# Tuning an antibody Fv against the putative HNH nuclease YajD

Target, YajD: MSEYKTIEQKRKFYKSTGWKKLRQLALERDNHECQWCKKDGKVTHKDAATLEIDHVKEIEDYPELAYDLENLRTLCKHHHNKRHNRFDGKATKGINWDDEKW

Starting Fv: VH: QVQLQQSGAEVMKPGASVKISCKGTGYDITDYYLEWVKQRPGHGLERIGEIFPFINIANYNEKFRGKATFTADKSSKTAYMQLSSLTSEDSAVYYCARRGVTRGSFDYWGQGTSVTVSS VL: DVLMTQTPLSLPVSLGDQASISCRSSQSSLDYGYNNPLEWYLQKPGQSPKLLIYKDSNRASGVPDRFSGSGSGTDFTLKISRVEAEDLGVYYCFQRPLRQSTFGGGTKLEIK

A model of the two together, with the target as the first chain:
Amino acid sequence: MSEYKTIEQKRKFYKSTGWKKLRQLALERDNHECQWCKKDGKVTHKDAATLEIDHVKEIEDYPELAYDLENLRTLCKHHHNKRHNRFDGKATKGINWDDEKW
Amino acid sequence: QVQLQQSGAEVMKPGASVKISCKGTGYDITDYYLEWVKQRPGHGLERIGEIFPFINIANYNEKFRGKATFTADKSSKTAYMQLSSLTSEDSAVYYCARRGVTRGSFDYWGQGTSVTVSS
Amino acid sequence: DVLMTQTPLSLPVSLGDQASISCRSSQSSLDYGYNNPLEWYLQKPGQSPKLLIYKDSNRASGVPDRFSGSGSGTDFTLKISRVEAEDLGVYYCFQRPLRQSTFGGGTKLEIK
């Protein structure tokens, strides 16, 4: 079982071709729409906002779920930041936690 | 058109191993999760587990850990399930099924492979 | 682990009757904030299973509109408004909570 504890381990994961393929599967499953916006009764499609793939259970603590499609959801950047509490001006620099760009 | 073609019926002795194949045509099996499902005579469907051949990652129902082993050959577009240490409890029809992307459900099923373990 | 309980185990009907099949999950799809959509499959005698309903209530391609799925949380129902001979077989529900995907025990729809 792989581990994703260090920044380097997470970087390797998010740059892998396996992750990129899985990310595409999750986006297609979700019709390229933010799932939290959809729950709020709104449509936020890839044409209107940047979409990111969020691990429901963090891979740092649940490495066995890193490639589990049920553990992935599509969020717009706003909801992805809200999910990780990144609006307070203390946004971390560097490596993304989940389906962030590398 | 998408099709999953499974290997033919097997008659095996207790203690042997068997390897069942599932060949995908009309699509690339490396792009989709593939599930394996067991059905004993007179019983319901039982999930064995899944493989994602693109990265060669398999997830097993804990009941089948150590019993079933999944592999895939990307060049022949064929997935395999090996069952080890066969007993009469392993006598069943075994299905492979593709997990569809848009619906997330098992949209195509193989025809099934009958395995009979006789003393 | 998630346990899927189907009732009844056997449902004898006459052609043209309405049929109703229940599926109960031991885990609510709403309890964890995860979307755990429920699926329905039909296995006709001598055939592989075939998808009928996905995401609780959506009919798969080619499935007649006499089939309808409903429910949420822990309780789900498949209804057949007018049973035809081609509807006979065993119906299974299926749900995918994180790595705990499982089938219900099945409901055999058969002629009285």

The site on YajD combines helices and loops. Leu22, Leu25, Tyr67 and Leu69 offer hydrophobic surface, among charged residues such as Lys21, Glu28, Arg29, Lys57 and Glu70. VH starts over the hydrophobic patch, while VL meets loop residues between Val56 and Asn71.

Antibody residues carry a VH or VL label, and unlabelled residues belong to YajD. Numbering is sequential along each chain, not by an antibody scheme. All structures and binding outcomes here are computed, not measured. Each round alters the current lead, the best design so far.

## Round 1: VH R99L + VL Y34F

VH Arg99 in CDR-H3 touches Leu69 and forms a salt bridge with Glu70, while VL Tyr34 in CDR-L1 rests against Val56. Predicted binding is essentially unchanged, so the starting Fv remains the current lead.

VH Leu99 only grazes Leu69 and Glu70, and VL Phe34 has no lasting contact. The salt bridge seems dispensable in this setting.

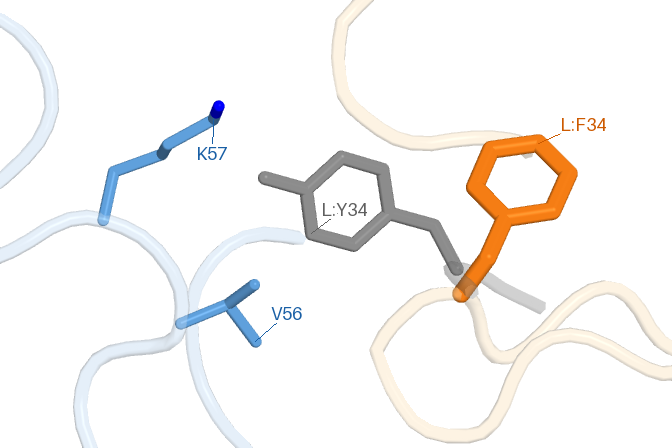
VL Y34F near Val56 and Lys57, with the old side chain gray, the new one orange and target residues blue. Throughout, dashed lines are the polar contacts of just the one model drawn; the discussion ignores those that don't recur across predictions.

## Round 2: VL L98Q

VL Leu98 in CDR-L3 nestles against Lys57, Glu70 and Asn71. The variant is predicted to bind far worse and is dropped.

No reliable arrangement of the complex emerges. Even polar residues offer carbon surfaces for packing, and leucine probably covers these better than glutamine.

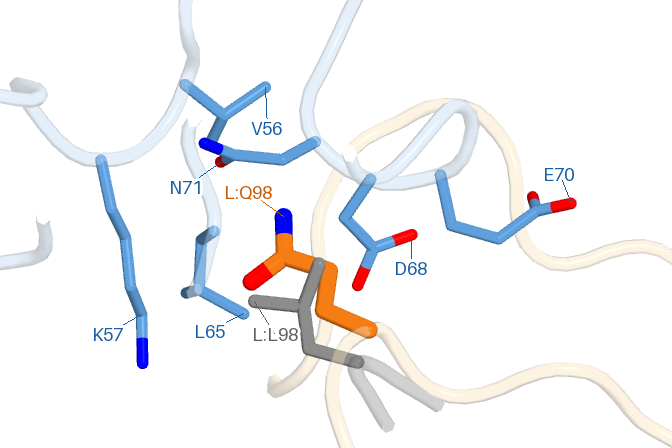
VL L98Q beside Lys57, Glu70 and Asn71.

## Round 3: VH Y33I

VH Tyr33 in CDR-H1 contacts Leu22 and Leu69 and hydrogen-bonds to the Tyr67 backbone. The change brings a predicted gain and enters the current lead.

VH Ile33 gives up that bond and lies against Leu25 and Leu69, while VH Phe52 picks up Leu22. A compact aliphatic side chain apparently suits this leucine-rich patch, even though VL Lys55 now approaches the like-charged Lys38.

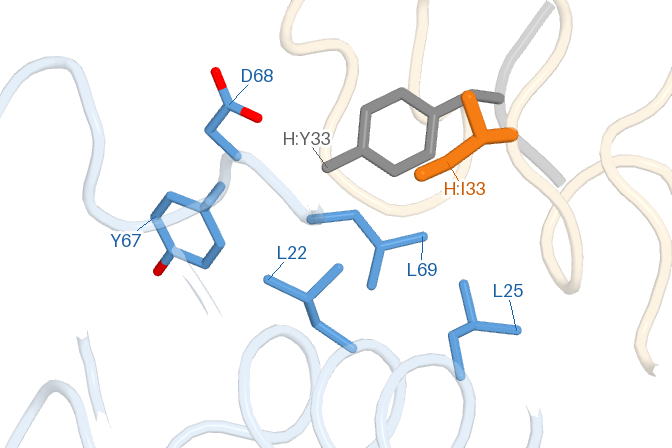
VH Y33I among Leu22, Leu25, Tyr67 and Leu69.

## Round 4: VH R103Y + VH G104H + VL R99S

VH Arg103 and VH Gly104 in CDR-H3 only brush Arg29. VL Arg99 in CDR-L3 pairs with Glu64 and touches Leu65. Expected affinity hardly moves, and the current lead stands.

Both new rings contact Arg29, and VH His104 also meets Leu25 and Leu69, bonding to the Leu25 backbone. VL Ser99 hydrogen-bonds to Asp68. These additions may merely offset the lost salt bridge and a lost bond from VL Lys55 to the Arg29 backbone.

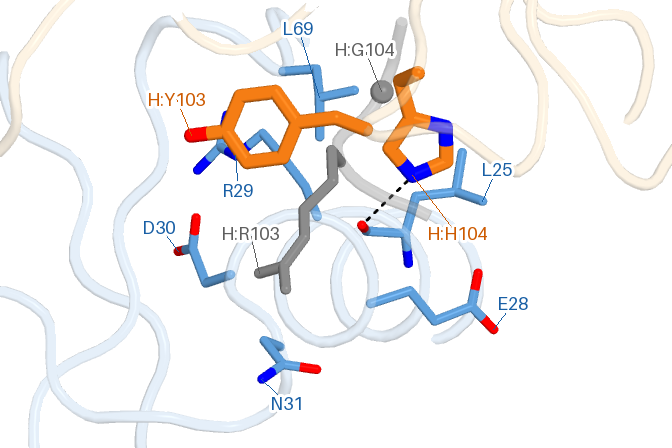
VH R103Y + VH G104H near Leu25, Arg29 and Leu69.

## Round 5: VH V101T + VL P37R

VH Val101 in CDR-H3 leans on Glu28, while VL Pro37 in CDR-L1 has no consistent partner. The prediction is about level, and neither change is kept.

VH Thr101 retains Glu28 and adds a backbone-to-backbone hydrogen bond with Arg29. VL Arg37 presses its positive charge against that same arginine, so repulsion may cancel a benefit.

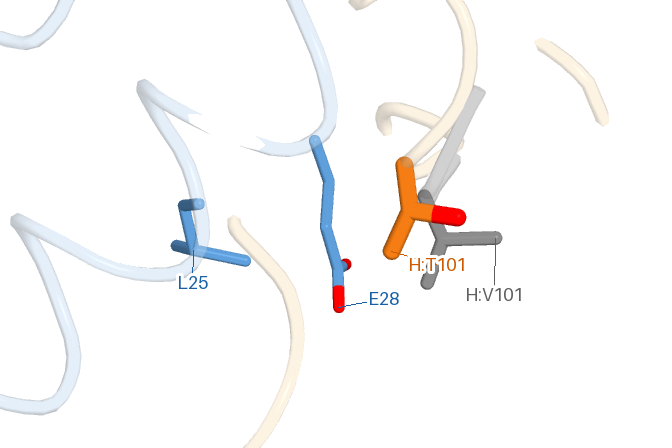
VH V101T beside Leu25 and Glu28.

## Round 6: VH F52L + VH I57V + VL N35L

In CDR-H2, VH Phe52 covers Lys21, Leu22 and Leu25, and VH Ile57 touches Tyr67. VL Asn35 in CDR-L1 makes no stable contact. This trio is expected to enhance affinity and is carried forward.

VH Leu52 and VH Val57 both meet Tyr67, and VL Leu35 skims Lys39. VH Phe54 shifts from Thr17 and Gly18 to Leu25, VH Asn59 bonds to the Tyr67 backbone, and VL Tyr34 reaches Arg73. Smaller side chains may let CDR-H2 settle differently, though no single change can be credited.

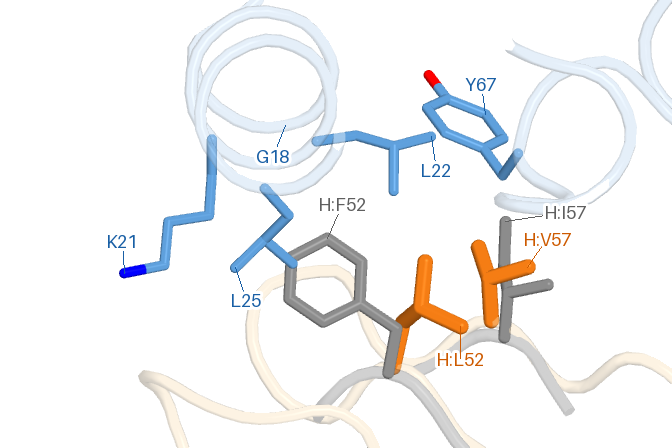
VH F52L + VH I57V near Lys21, Leu22, Leu25 and Tyr67.

## Round 7: VH T30D

VH Thr30 in CDR-H1 lies just within reach of Lys21. Predicted binding stays much the same, so threonine remains.

VH Asp30 gains a salt bridge and a backbone hydrogen bond with Lys21. The cost of stripping water from the new charge may consume what the pairing earns.

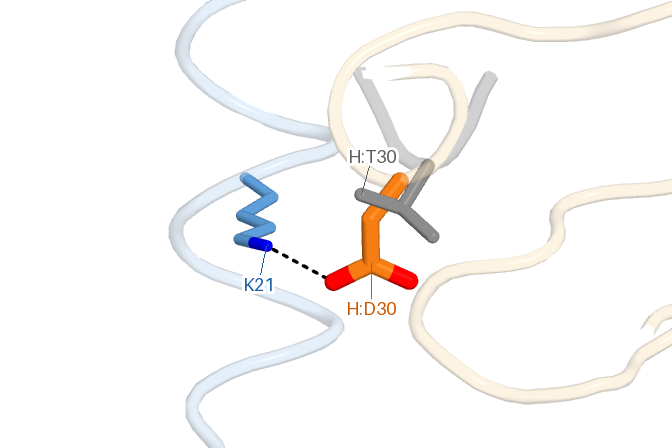
VH T30D beside Lys21.

## Round 8: VH V101T + VH R103T

VH Val101 now touches Leu25 and Glu28, and VH Arg103 grazes Arg29. The variant is predicted to bind better and becomes the current lead.

Similar in shape to valine, VH Thr101 keeps both contacts, adding a hydrogen bond to Glu28 and a backbone-to-backbone bond with Arg29. VH Thr103 has no regular partner, and VH Asp31 gains a backbone bond with Lys21. The new bonds, the removal of a positive charge near Arg29, or both could be responsible.

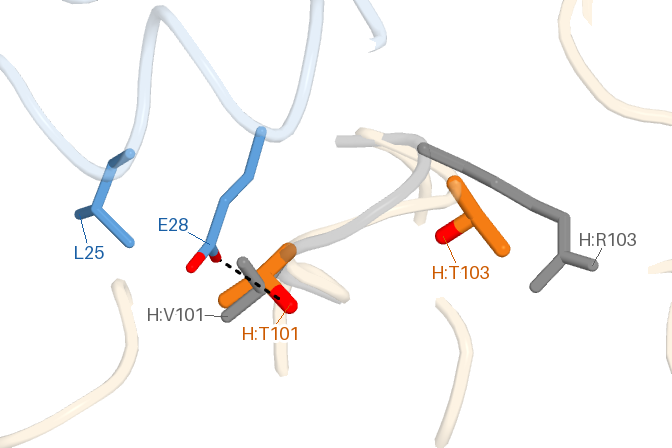
VH V101T + VH R103T with Leu25 and Glu28.

## Round 9: VH F54Q + VH T101N + VL K55Y

VH Phe54 in CDR-H2 lies across Lys21 and Leu25, VH Thr101 engages Leu25, Glu28 and Arg29, and VL Lys55 in CDR-L2 bonds to the Arg29 backbone. A large predicted loss rules the set out.

The modelled complex is too uncertain to interpret. Disturbing three contacts along one helix may be too much, but their shares cannot be separated.

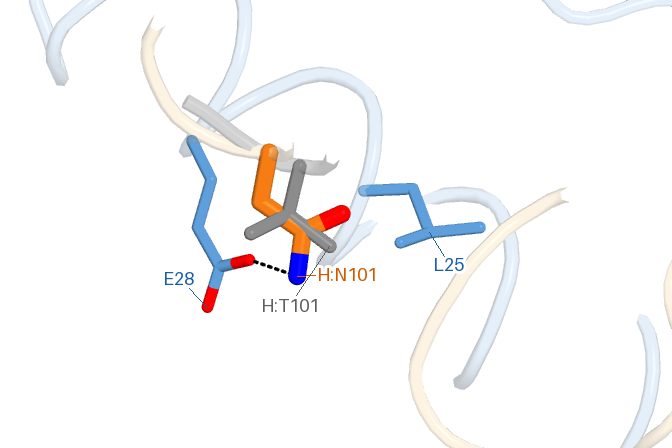
VH T101N near Leu25 and Glu28.

## Round 10: VH T101K

VH Thr101 sits against Leu25 and hydrogen-bonds to Glu28 and the Arg29 backbone. Lysine makes little predicted difference and is not adopted.

VH Lys101 preserves the packing and the backbone bond, but forms neither a hydrogen bond nor a salt bridge with Glu28. The threonine hydroxyl therefore looks inessential.

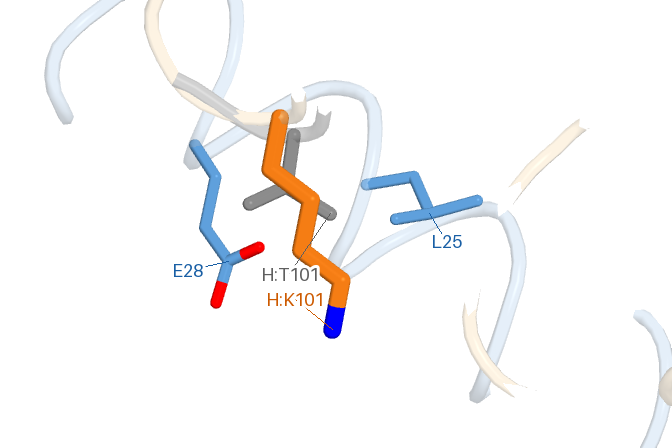
VH T101K near Leu25 and Glu28.

## Round 11: VH R99T + VL L35H + VL R96T

VH Arg99 touches Leu69 and pairs with Glu70, close to Arg29. VL Leu35 rests on Lys38, and VL Arg96 in CDR-L3 on Glu70. These changes are expected to reduce affinity sharply and are discarded.

VH Thr99 disengages, VL His35 only brushes Gln35, and VL Thr96 still meets Glu70. VH Ile33 loses Leu69, and VH Phe54 loses Leu25. Since round 1 tolerates replacing VH Arg99, the trouble may lie in removing both arginines beside Glu70.

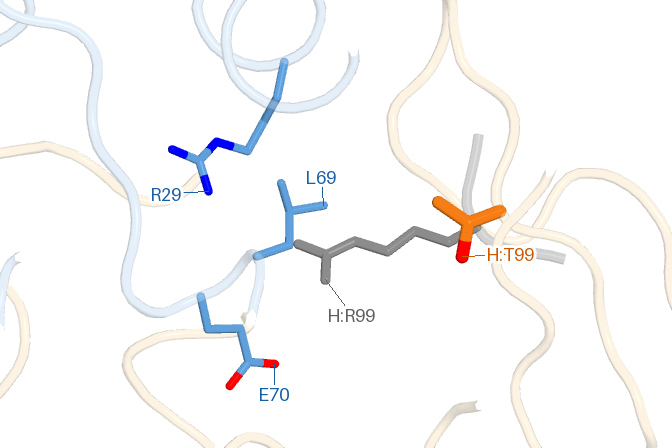
VH R99T with Arg29, Leu69 and Glu70.

## Round 12: VL K55T + VL R96Y + VL L98F

VL Lys55 bonds to the Arg29 backbone, VL Arg96 touches Glu70, and VL Leu98 contacts Lys57, Glu70 and Asn71. The predicted loss is large, leaving the current lead in place.

The Fv cannot be placed with confidence. Two aromatic rings might crowd the area around Glu70, though the CDR-L2 change could also contribute.

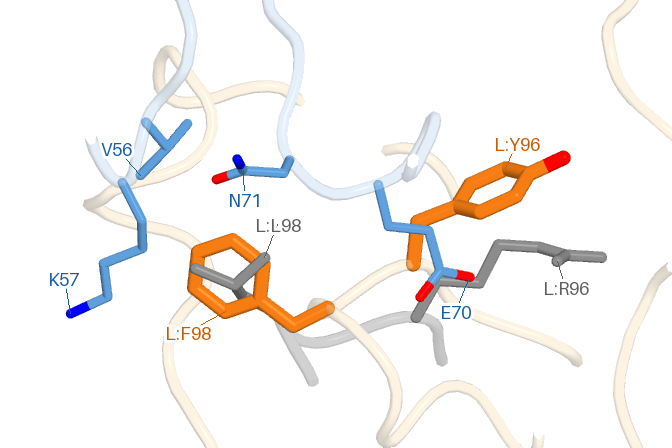
VL R96Y + VL L98F near Lys57, Glu70 and Asn71.

## Round 13: VH F54M + VL K55Y

VH Phe54 covers Lys21 and Leu25, while VL Lys55 holds the Arg29 backbone. This variant is predicted to bind worse and is set aside.

Both replacements keep those contacts, so the local picture explains little. VH Asp31, however, loses its salt bridge and backbone bond with Lys21, suggesting an indirect cost.

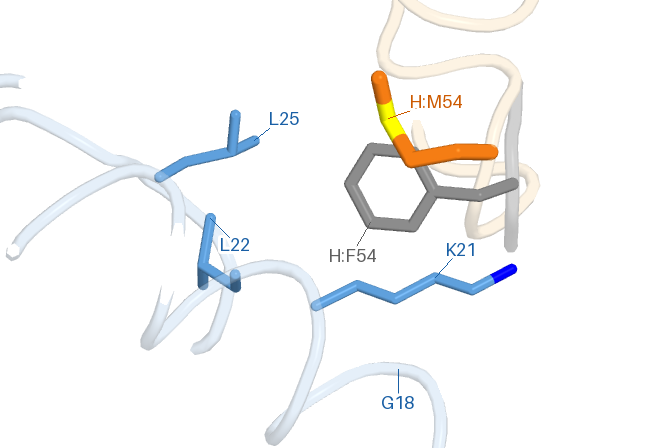
VH F54M among Gly18, Lys21, Leu22 and Leu25.

## Round 14: VL G33W + VL L98N

VL Gly33 in CDR-L1 lightly touches Gln35, Trp36 and Lys39, and VL Leu98 fits against Lys57, Glu70 and Asn71. The result is a predicted loss, and neither change stays.

VL Trp33 only skims Glu70 and Asn71, and VL Asn98 scarcely reaches Glu70. As in round 2, an amide seems a poor substitute for leucine, although the bulky tryptophan may share the blame.

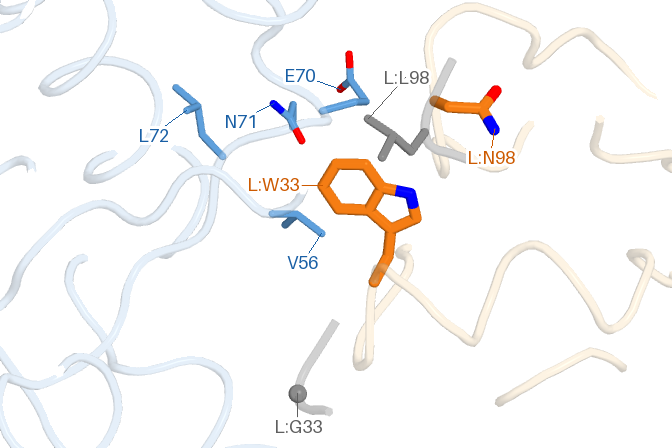
VL G33W + VL L98N near Glu70 and Asn71, with the old binder overlaid on the new pose.

## Round 15: VL L35Y + VL L98M

VL Leu35 contacts Lys38, and VL Leu98 meets Lys57, Glu70 and Asn71. The pair is expected to reduce affinity, so both leucines remain.

VL Met98 keeps all three partners and adds Val56, but VL Tyr35 finds no stable contact. VH Arg99 loses Leu69 and VH Thr101 loses Leu25, so looser packing elsewhere may outweigh the local addition.

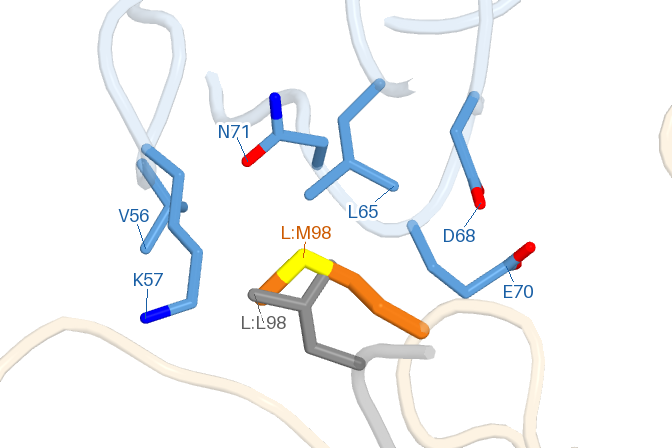
VL L98M beside Val56, Lys57, Glu70 and Asn71.

## Round 16: VL R96S + VL L98R + VL R99S

In CDR-L3, VL Arg96 touches Glu70, VL Leu98 spans Lys57, Glu70 and Asn71, and VL Arg99 lies along Tyr62 and Leu65. The variant is predicted to bind much worse and is not kept.

VL Ser96 hydrogen-bonds to Glu70, but VL Arg98 merely grazes Lys57 and VL Ser99 loses its hold. The loss of most of this loop's packing is the likely cause.

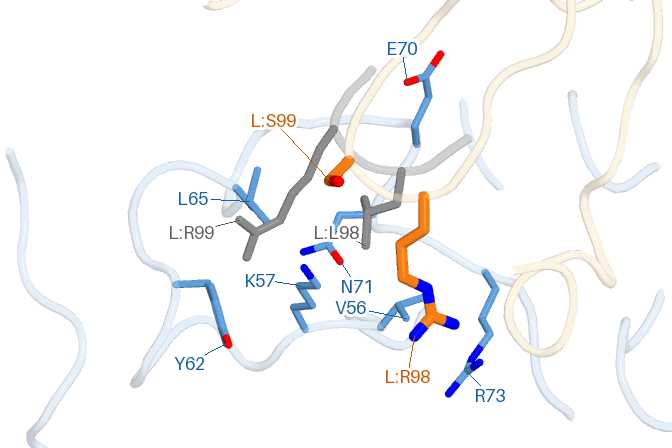
VL L98R + VL R99S near Lys57, Tyr62, Leu65 and Glu70.

## The final design

The best design comes from round 8 and carries VH Y33I + VH F52L + VH I57V + VH V101T + VH R103T + VL N35L. It is predicted to bind far better than the starting Fv, with a confidently modelled interface.

Final Fv: VH: QVQLQQSGAEVMKPGASVKISCKGTGYDITDYILEWVKQRPGHGLERIGEILPFINVANYNEKFRGKATFTADKSSKTAYMQLSSLTSEDSAVYYCARRGTTTGSFDYWGQGTSVTVSS VL: DVLMTQTPLSLPVSLGDQASISCRSSQSSLDYGYLNPLEWYLQKPGQSPKLLIYKDSNRASGVPDRFSGSGSGTDFTLKISRVEAEDLGVYYCFQRPLRQSTFGGGTKLEIK

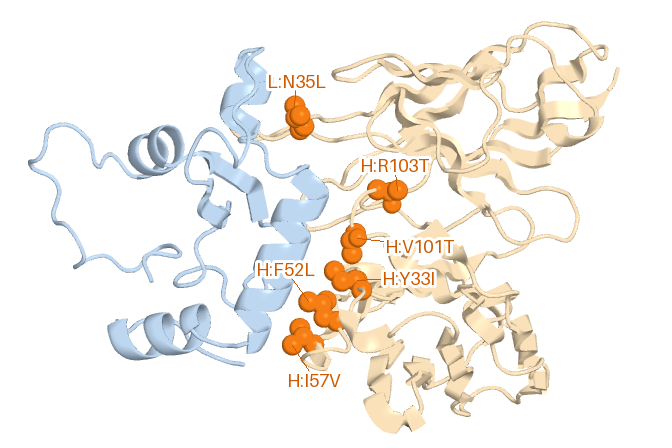
The final complex, with YajD pale blue, the Fv pale orange and side chains that differ from the start as orange spheres.

## What YajD wants from a binder

The predictions favor compact hydrophobic side chains over Leu25, Tyr67 and Leu69. VH Ile33 is the one gain traced to a single change, while VH Leu52, VH Val57 and VL Leu35 are supported as a group. Along the helix, the favored arrangement has VH Phe54 over Lys21 and Leu25, VH Asp31 paired with Lys21, and VL Lys55 bonded to the Arg29 backbone. VH position 101 accepts threonine or lysine, both of which combine packing with a backbone bond to Arg29.

At the target's loops, the predictions favor VL Leu98 against Lys57, Glu70 and Asn71. Every variant replacing it fares worse, although only glutamine is tested alone. They also favor keeping positive charge near Glu70, supplied by VH Arg99 and VL Arg96.

On this computed evidence, avoid polar residues at VL position 98, and be wary of crowding CDR-L3 with rings or removing both arginines beside Glu70. Extra contacts, such as another salt bridge to Lys21, need not improve predicted affinity.